# Shaping a minibinder against a diguanylate cyclase

The target, a diguanylate cyclase sequence from Shewanella hanedai: MNSSKLTAIDDFKGINESFGHSGGDKALAKLADQLKKRVTTSYLARFSGAEFCSVISSKSLTENRSLLEEFKKEVSLLTLDYKDRELRFTVTVGGAEMGDKTTVKKWLTQADAAYQEALTKGGGGLVIHDS

The starting binder, 75 residues long: GPLPPRKIEFDFAPDVPPSERREVIEAHIEWGEDNGYDATLYARTPDGRRPISVEAVEDYPPDAEFELTLVPRRR

A model of the two together, with the target as the first chain:
């Protein structure tokens, strides 16, 4: 089972304000590394903001949710040393399950809707669109 | 809220077929256009970047880098 997801750094503007754009770039690079380590992906698309789109494989929706929850927790526990200061961040995740005939565009639309829903809950959350 | 401009950088696994790379990029272009953006696709070169059509993606080697710029459309 393949799913697409949008993952975005929470309060990225605040990170840039506190650590400068180079600090924000370090946070993005770290998130990209974590995405590559934890999920199977044929591609990773980085949006110029703080958003990434990737494809994951899982055996079930339950496993998919568990993997994404573990991923969010791992990101929240990361620390970066930058200019003698500690940088920490969280992510918000919106996911969409791929059906038999789901196109990549439909995945993106559904994952974006899930991500927007997760944001309405105050960020730092996970929503998965299962149809 | 108002749409920000976006830049999308693609990092494909080396074993992805050329037609699949094109299909993924084309889907992002179509998504952007459906969501109020004008899209421009680039191939990265050692000297910068070059605008290309999505049809040209299949002619590039497996390690080619692609970038999509999405600019909000005026109404």
């Amino acid at each position: 089972m393949n799913s697409s997801k949008l993952t975005a750094i929470d309060d990225f503007k605040g990170i840039n304000e506190s650590f400068g754009h180079s600090g924000g770039d370090k946070a993005l690079a770290k998130l990209a590394d974590q995405l590559k380590k934890r999920v199977t992906t044929s591609y990773l698309a980085r949006f110029s903001g703080a958003e990434f789109c990737s494809v994951i494989s899982s055996k079930s929706l339950t496993e998919n949710r568990s993997l994404l929850e573990e991923f969010k927790k791992e990101v929240s526990l990361l620390t970066l040393d930058y200019k003698d200061r500690e940088l920490r961040f969280t992510v918000t995740v919106g996911g969409a399950e791929m059906g038999d005939k789901t196109t990549v565009k439909k995945w993106l639309t559904q994952a974006d809707a899930a991500y927007q829903e997760a944001l309405t809950k105050g960020g730092g959350g996970l929503v998965i669109h299962d149809s | 809220g108002p749409l920000p401009p976006r830049k999308i950088e693609f990092d494909f696994a080396p074993d992805v077929p050329p037609s699949e790379r094109r299909e993924v990029i084309e889907a992002h272009i179509e998504w952007g256009e459906d969501n109020g953006y004008d899209a421009t696709l680039y191939a990265r070169t050692p000297d910068g970047r070059r605008p290309i059509s999505v049809e040209a993606v299949e002619d590039y080697p497996p390690d080619a880098e692609f970038e999509l710029t999405l600019v909000p459309r005026r109404r």

The binder's first strand runs along the target strand that spans Tyr43 to Phe47, pairing backbones with Ser42, Leu44, Arg46 and Ser48. Its first helix lies against a target helix bearing Val104, Lys105, Leu108 and Thr109.

All structures and binding effects here are predicted by computer, not measured in a laboratory. Each variant is built on the template, meaning the best design so far, and compared with it. Swapped residues always belong to the binder, and the partners they touch belong to the target.

## 1. Positions 12, 13 and 30

This variant has glutamine in place of Phe12, isoleucine in place of Ala13 and arginine in place of Glu30. Phe12 rests on Tyr43, Ala13 pairs backbones with Ser42, and Glu30 lies against Lys105. Is binding tighter or looser?

Much looser, the prediction says, and no reliable complex emerges. Losing an aromatic partner for Tyr43 could hurt, as could placing a positive charge beside Lys105.

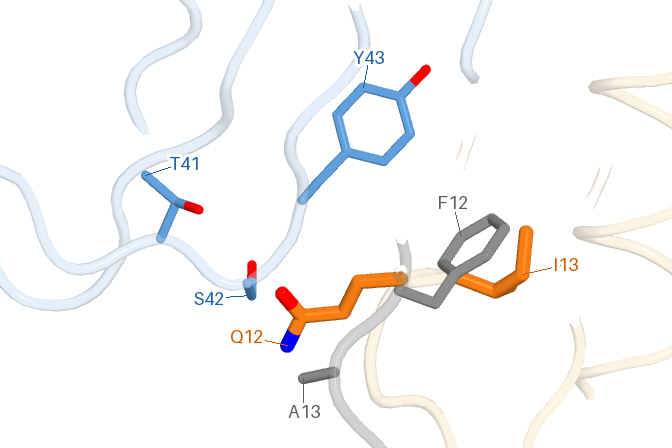
Gln12 and Ile13 near the target's Thr41, Ser42 and Tyr43, with old side chains gray, new ones orange and target residues blue. In every panel, a dashed line is a polar contact in that particular model; some don't hold up in repeat predictions, and the text doesn't count them.

## 2. Positions 12 and 28

Take leucine in place of Phe12, the neighbour of Tyr43, and tryptophan in place of His28, which touches Tyr43 and Leu108. Might this variant bind more poorly?

Yes, poorer binding is expected, and the binder's placement becomes uncertain. Both new residues are hydrophobic, so shape may be the difficulty: leucine lacks a flat ring, and tryptophan needs more room than histidine.

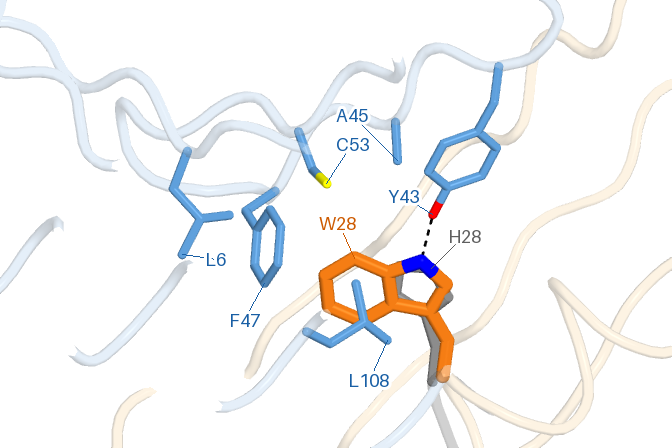
Tryptophan in place of His28, among the target's Tyr43, Phe47, Cys53 and Leu108.

## 3. Positions 6, 9 and 27

Arg6 touches Phe47 and forms a salt bridge with Glu51, Glu9 bridges to Arg46, and Ala27 sits against Val104 and Lys105. With asparagine in place of Arg6, arginine in place of Glu9 and isoleucine in place of Ala27, how would the binder fare?

Likely worse than the template, with no dependable docking. The swaps remove favourable charge pairs, and isoleucine may crowd the target helix.

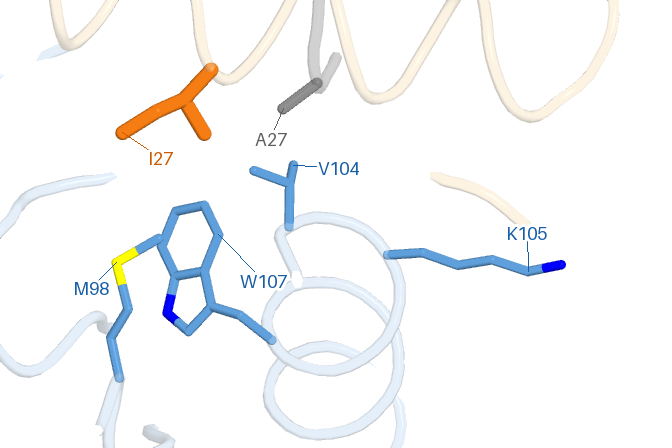
Isoleucine in place of Ala27, near the target's Val104, Lys105 and Trp107.

## 4. Positions 10 and 12

On the binder's strand, Phe10 covers Ala45 and Phe12 meets Tyr43. Would isoleucine in place of Phe10 and lysine in place of Phe12 change binding?

Yes, it is predicted to weaken, and the model settles on no clear arrangement. The rings probably cover this nonpolar patch better than a smaller branched residue and a charged one.

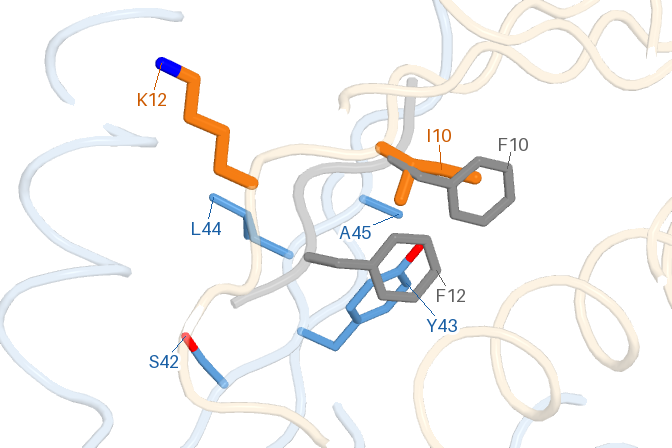
Ile10 and Lys12 beside the target strand from Ser42 to Ala45.

## 5. Positions 24 and 31

In the binder's helix, Val24 touches Tyr43, while Trp31 reaches Phe47, Leu108 and Thr109. With leucine in place of Val24 and phenylalanine in place of Trp31, how well does it bind?

Probably better than before, and this becomes the template. Leu24 stays on Tyr43. Phe31 leaves Phe47 and lies on Leu108, Thr109 and Asp112. The binder's Phe10 now reaches Tyr43, and its His28 trades packing on Tyr43 for a hydrogen bond to it, while also touching Cys53. The smaller ring may let the helix settle differently, though neither swap is tested alone.

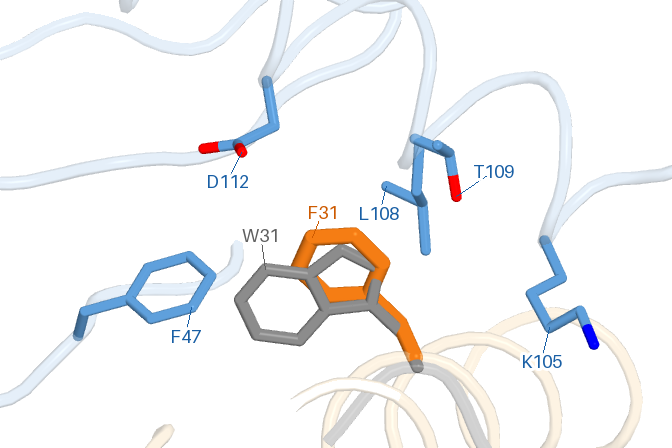
Phenylalanine in place of Trp31, near the target's Phe47, Leu108, Thr109 and Asp112.

## 6. Positions 16 and 28

Next come threonine in place of Val16, a loop residue against Ser42, and phenylalanine in place of His28, which hydrogen-bonds to Tyr43 amid Phe47, Cys53 and Leu108. Would this variant bind better or worse?

Far worse, by prediction. Phe28 nestles among the same neighbours and Ala45, but cannot make the hydrogen bond. Thr16 only grazes Ser42, the binder's Phe10 loses Tyr43, and its Ala27 loses Lys105. Hydrophobic packing may be a poor substitute for histidine's polar ring.

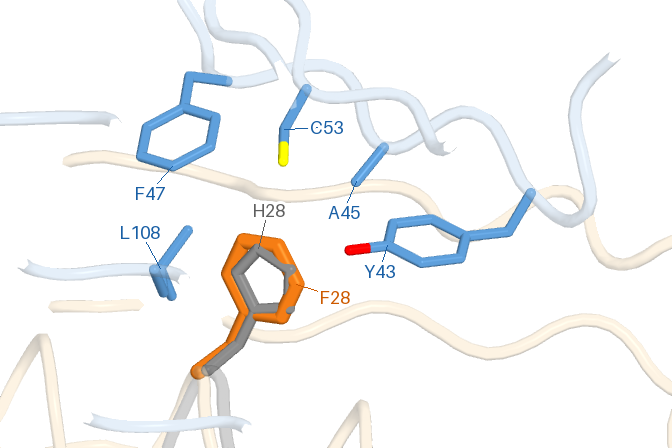
Phenylalanine in place of His28, with the target's Tyr43, Ala45, Phe47, Cys53 and Leu108.

## 7. Positions 7, 8, 10 and 31

Lys7 bonds to Ser48 through its backbone, Ile8 covers Ala45 and Phe47, Phe10 covers Tyr43 and Ala45, and Phe31 lies on the target helix around Leu108. Is binding tighter or looser with tyrosine in place of Lys7, methionine in place of Ile8, isoleucine in place of Phe10 and threonine in place of Phe31?

Much looser in the calculation, which yields no trustworthy complex. Stripping rings from both strand and helix plausibly leaves the interface underfilled.

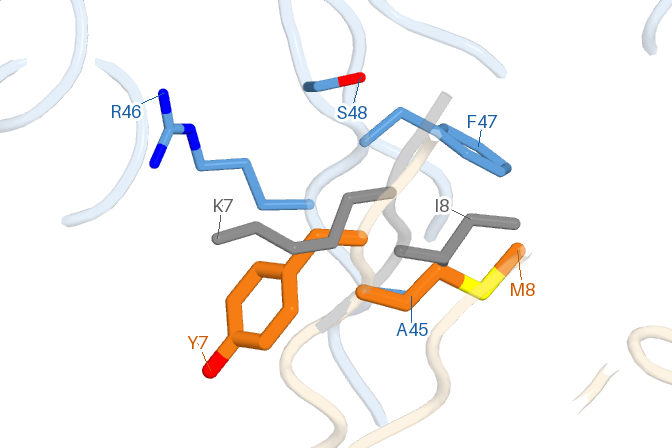
Tyr7 and Met8 beside the target's Ala45, Arg46, Phe47 and Ser48.

## 8. Positions 7, 9 and 28

Lys7 and Glu9 pair backbones with Ser48 and Arg46, and His28 hydrogen-bonds to Tyr43. Might glutamate in place of Lys7, tyrosine in place of Glu9 and leucine in place of His28 weaken binding?

Yes, far poorer binding is expected, with the binder's position unresolved. Backbone pairing can survive a side-chain swap, but leucine cannot supply histidine's hydrogen bond, making it one suspect.

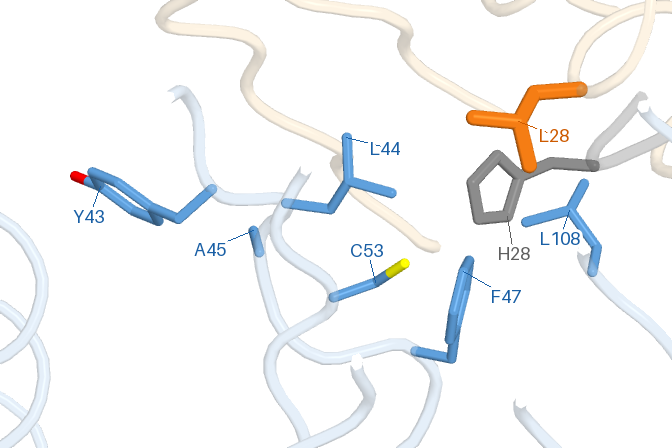
Leucine in place of His28, near the target's Tyr43, Phe47, Cys53 and Leu108.

## 9. Positions 9, 11, 13 and 28

Glu9, Asp11 and Ala13 pair with the target's backbone, Asp11 also bridges to Lys36, and His28 bonds to Tyr43. How would the binder fare with glutamine in place of Glu9, valine in place of Asp11, histidine in place of Ala13 and glutamate in place of His28?

Likely far worse, and no convincing fit is found. Valine cannot form the salt bridge, and glutamate would bring a charge into largely nonpolar surroundings. Either could contribute.

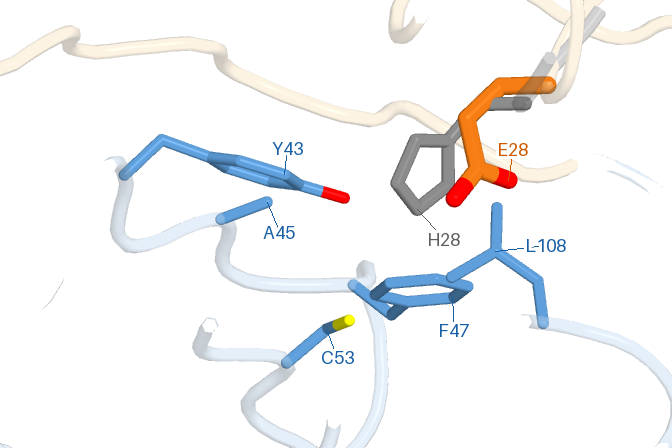
Glutamate in place of His28, with the target's Tyr43, Phe47, Cys53 and Leu108.

## 10. Positions 11, 24 and 35

Asp11 bridges to Lys36 and pairs with Leu44, Leu24 touches Tyr43, and Asn35 has no lasting partner. Would glutamate in place of Asp11, valine in place of Leu24 and lysine in place of Asn35 alter binding?

Yes, it is predicted to strengthen, giving a new template. Glu11 and the restored Val24 keep their predecessors' contacts, and the binder's His28 packs against Tyr43 again. Lys35 forms a salt bridge with Asp112, an appealing explanation, though that swap is not isolated.

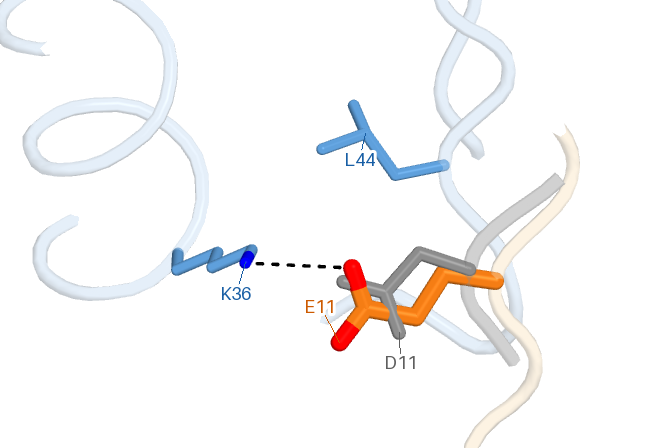
Glutamate in place of Asp11, beside the target's Lys36 and Leu44.

## 11. Positions 13, 16 and 34

Ala13 and Val16 both touch Ser42, and Asp34 bridges to Lys105. With leucine in place of Ala13, alanine in place of Val16 and asparagine in place of Asp34, how well does the binder hold?

Probably less well than before. Leu13 keeps the backbone pairing and reaches Thr41, but Ala16 and Asn34 scarcely meet their partners. The binder's Glu20 gains a hydrogen bond to Ser42 and its Glu30 a bridge to Lys105, apparently too little to offset those losses.

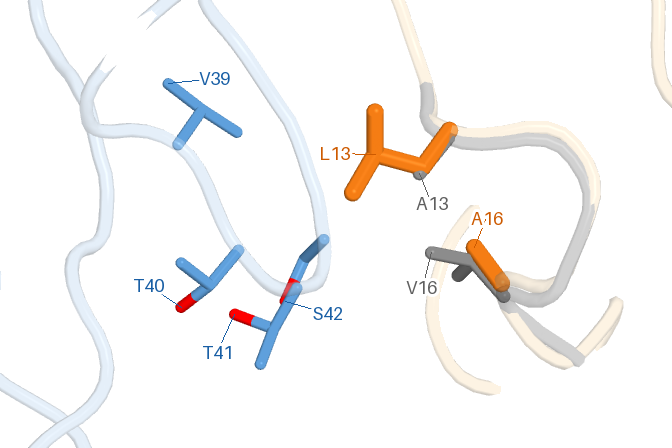
Leu13 and Ala16 by the target loop from Val39 to Ser42.

## 12. Positions 8, 23 and 34

Ile8 covers Ala45 and Phe47, Glu23 touches Val104, and Asp34 bridges to Lys105. Would lysine in place of Ile8, aspartate in place of Glu23 and glutamate in place of Asp34 bind better or worse?

Worse, according to the model. Glu34 preserves the bridge, but Lys8 keeps only Phe47 and the shorter Asp23 hardly reaches Val104. The binder's Arg6 and His28 lose their packing on Phe47 and Tyr43, respectively. Lysine's charge probably suits the nonpolar patch poorly.

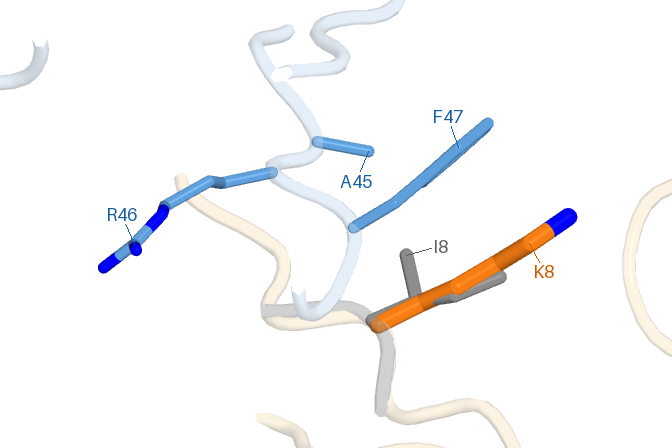
Lysine in place of Ile8, by the target's Ala45, Arg46 and Phe47.

## 13. Positions 8 and 9

Ile8 lies over Ala45 and Phe47, and Glu9 pairs backbones with Arg46. Is binding tighter or looser with phenylalanine in place of Ile8 and alanine in place of Glu9?

Much looser, as computed. Both new residues bond to Arg46's backbone, and Phe8 touches Phe47 but not Ala45. The binder's His28 loses its Tyr43 hydrogen bond and its contact with Cys53, suggesting that the bulkier ring disturbs the neighbouring packing. Removing the acid near Arg46 may also matter.

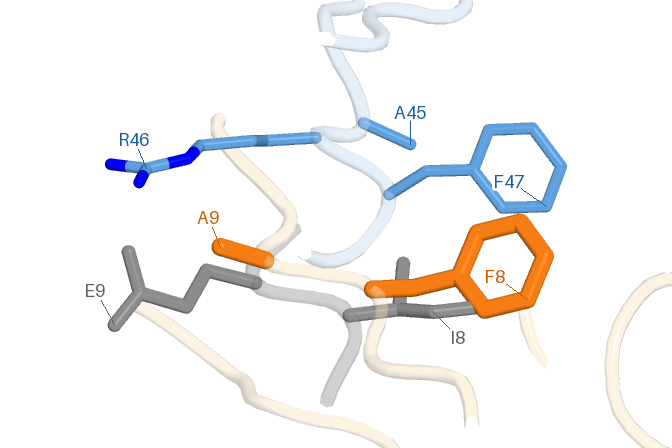
Phe8 and Ala9 alongside the target's Ala45, Arg46 and Phe47.

## 14. Positions 24 and 30

Val24 touches Tyr43, and Glu30 lies against Lys105. Might proline in place of Val24 and aspartate in place of Glu30 make a poorer binder?

Yes, a far poorer one is expected, without a credible bound structure. Proline lacks the backbone NH that a helix relies on, and aspartate also favours helices less than glutamate, so the helix itself may suffer.

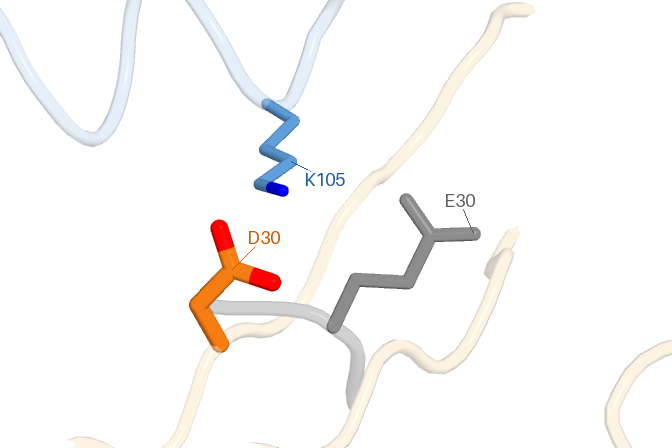
Aspartate in place of Glu30 near the target's Lys105, with the variant laid onto the template's pose.

## 15. Positions 8, 9, 11 and 31

Ile8 covers Ala45 and Phe47, Glu9 pairs with Arg46, Glu11 bridges to Lys36, and Phe31 rests on Leu108, Thr109 and Asp112. How would the binder fare with tryptophan in place of both Ile8 and Glu11, tyrosine in place of Glu9 and leucine in place of Phe31?

Likely far worse. The new rings spread over the target strand, with Trp8 reaching Cys53, while Leu31 shifts to Lys105 and Leu108. The bridge to Lys36 disappears, as do the binder's Arg6 bridge to Glu51 and His28 bond to Tyr43. Added bulk seems unable to replace these polar links.

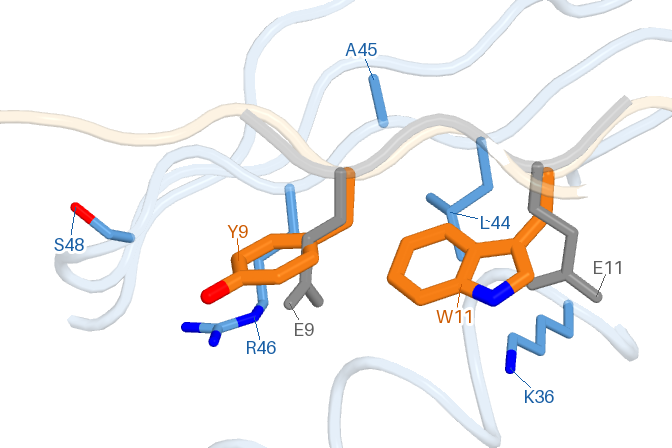
Trp11 and Tyr9 near the target's Lys36, Leu44, Ala45 and Arg46.

## 16. Positions 29 and 32

Neither Ile29 nor Gly32, both in the binder's helix, steadily touches the target. Would arginine in place of Ile29 and methionine in place of Gly32 change binding?

Yes, stronger binding is predicted, and both swaps enter the template. Arg29 still has no steady partner, Met32 just brushes Phe47, and the binder's Arg6 gains a hydrogen bond to Ser48's backbone. These contacts explain little; replacing a flexible glycine may steady the helix.

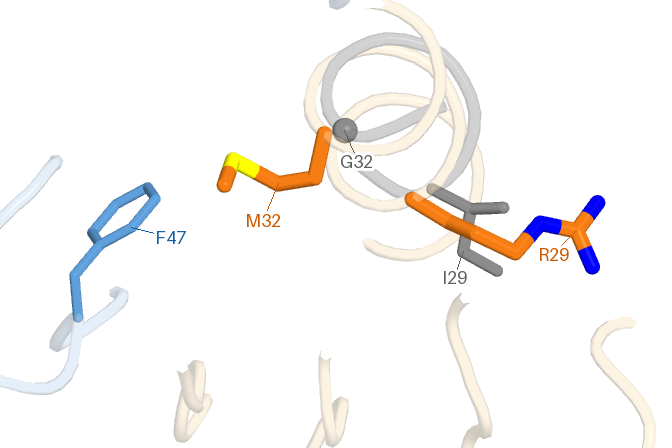
Met32 and Arg29, shown with the target's Phe47.

## 17. Positions 13, 25, 27 and 45

Ala13 pairs with Ser42 and Ala27 touches Val104 and Lys105, while Ile25 and the binder's Thr45 make no regular contact. With leucine in place of each of Ala13, Ile25 and Thr45, and glycine in place of Ala27, how well does it bind?

Probably better than before, so all four swaps are kept. Leu13 retains the pairing and spreads over Val39, Thr40 and Thr41. Gly27 only skims the target helix, and the other leucines stay clear of the target. The binder's Phe10 regains Tyr43, though its Arg6 lets go of Phe47 and Ser48, and its Ile8 of Ala45. Covering the target loop may help, but Leu13 also appears in the less favourable variant 11, so its companions evidently matter.

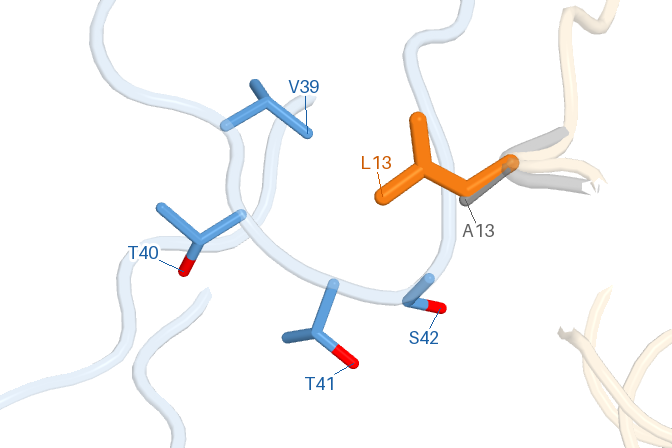
Leucine in place of Ala13, by the target's Val39, Thr40, Thr41 and Ser42.

## What this target wants

Variant 17 is the best overall, with a confidently modelled interface and far better predicted binding than the start.

Its sequence: GPLPPRKIEFEFLPDVPPSERREVLEGHREFMEDKGYDATLYARLPDGRRPISVEAVEDYPPDAEFELTLVPRRR

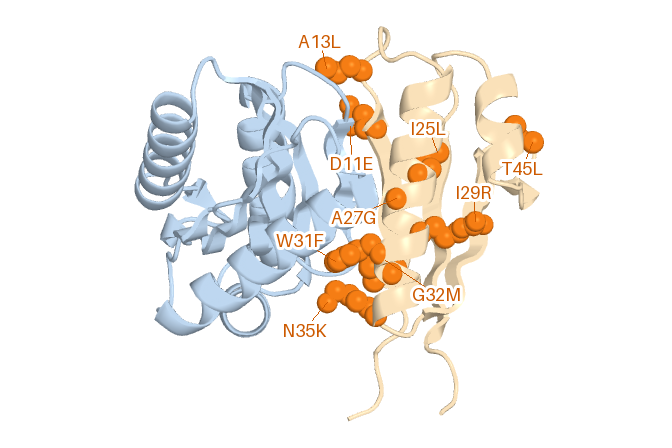
The final complex, with the target pale blue, the binder pale orange and side chains that differ from the start as orange spheres.

The predictions favour a binder whose residues 7, 9, 11 and 13 pair backbones with the target's Ser48, Arg46, Leu44 and Ser42. Between them, a compact hydrophobic residue at 8 meets Phe47, and aromatic rings at 10 and 12 cover Ala45 and Tyr43. Leucine at 13 and valine at 16 suit the adjoining target loop.

On the binder's helix, they favour valine or leucine at 24 against Tyr43, histidine at 28 to hydrogen-bond with it, and phenylalanine at 31 over Leu108 and Thr109. Complementary charges complete the site: acids at 11 for Lys36 and at 30 and 34 for Lys105, and lysine at 35 for Asp112.

They disfavour replacing Glu9, Phe10, Phe12 or His28, putting bulk or charge at 8, shrinking 31 below phenylalanine, and placing proline in the helix. Because every variant combines swaps, these preferences are inferred from groups of changes.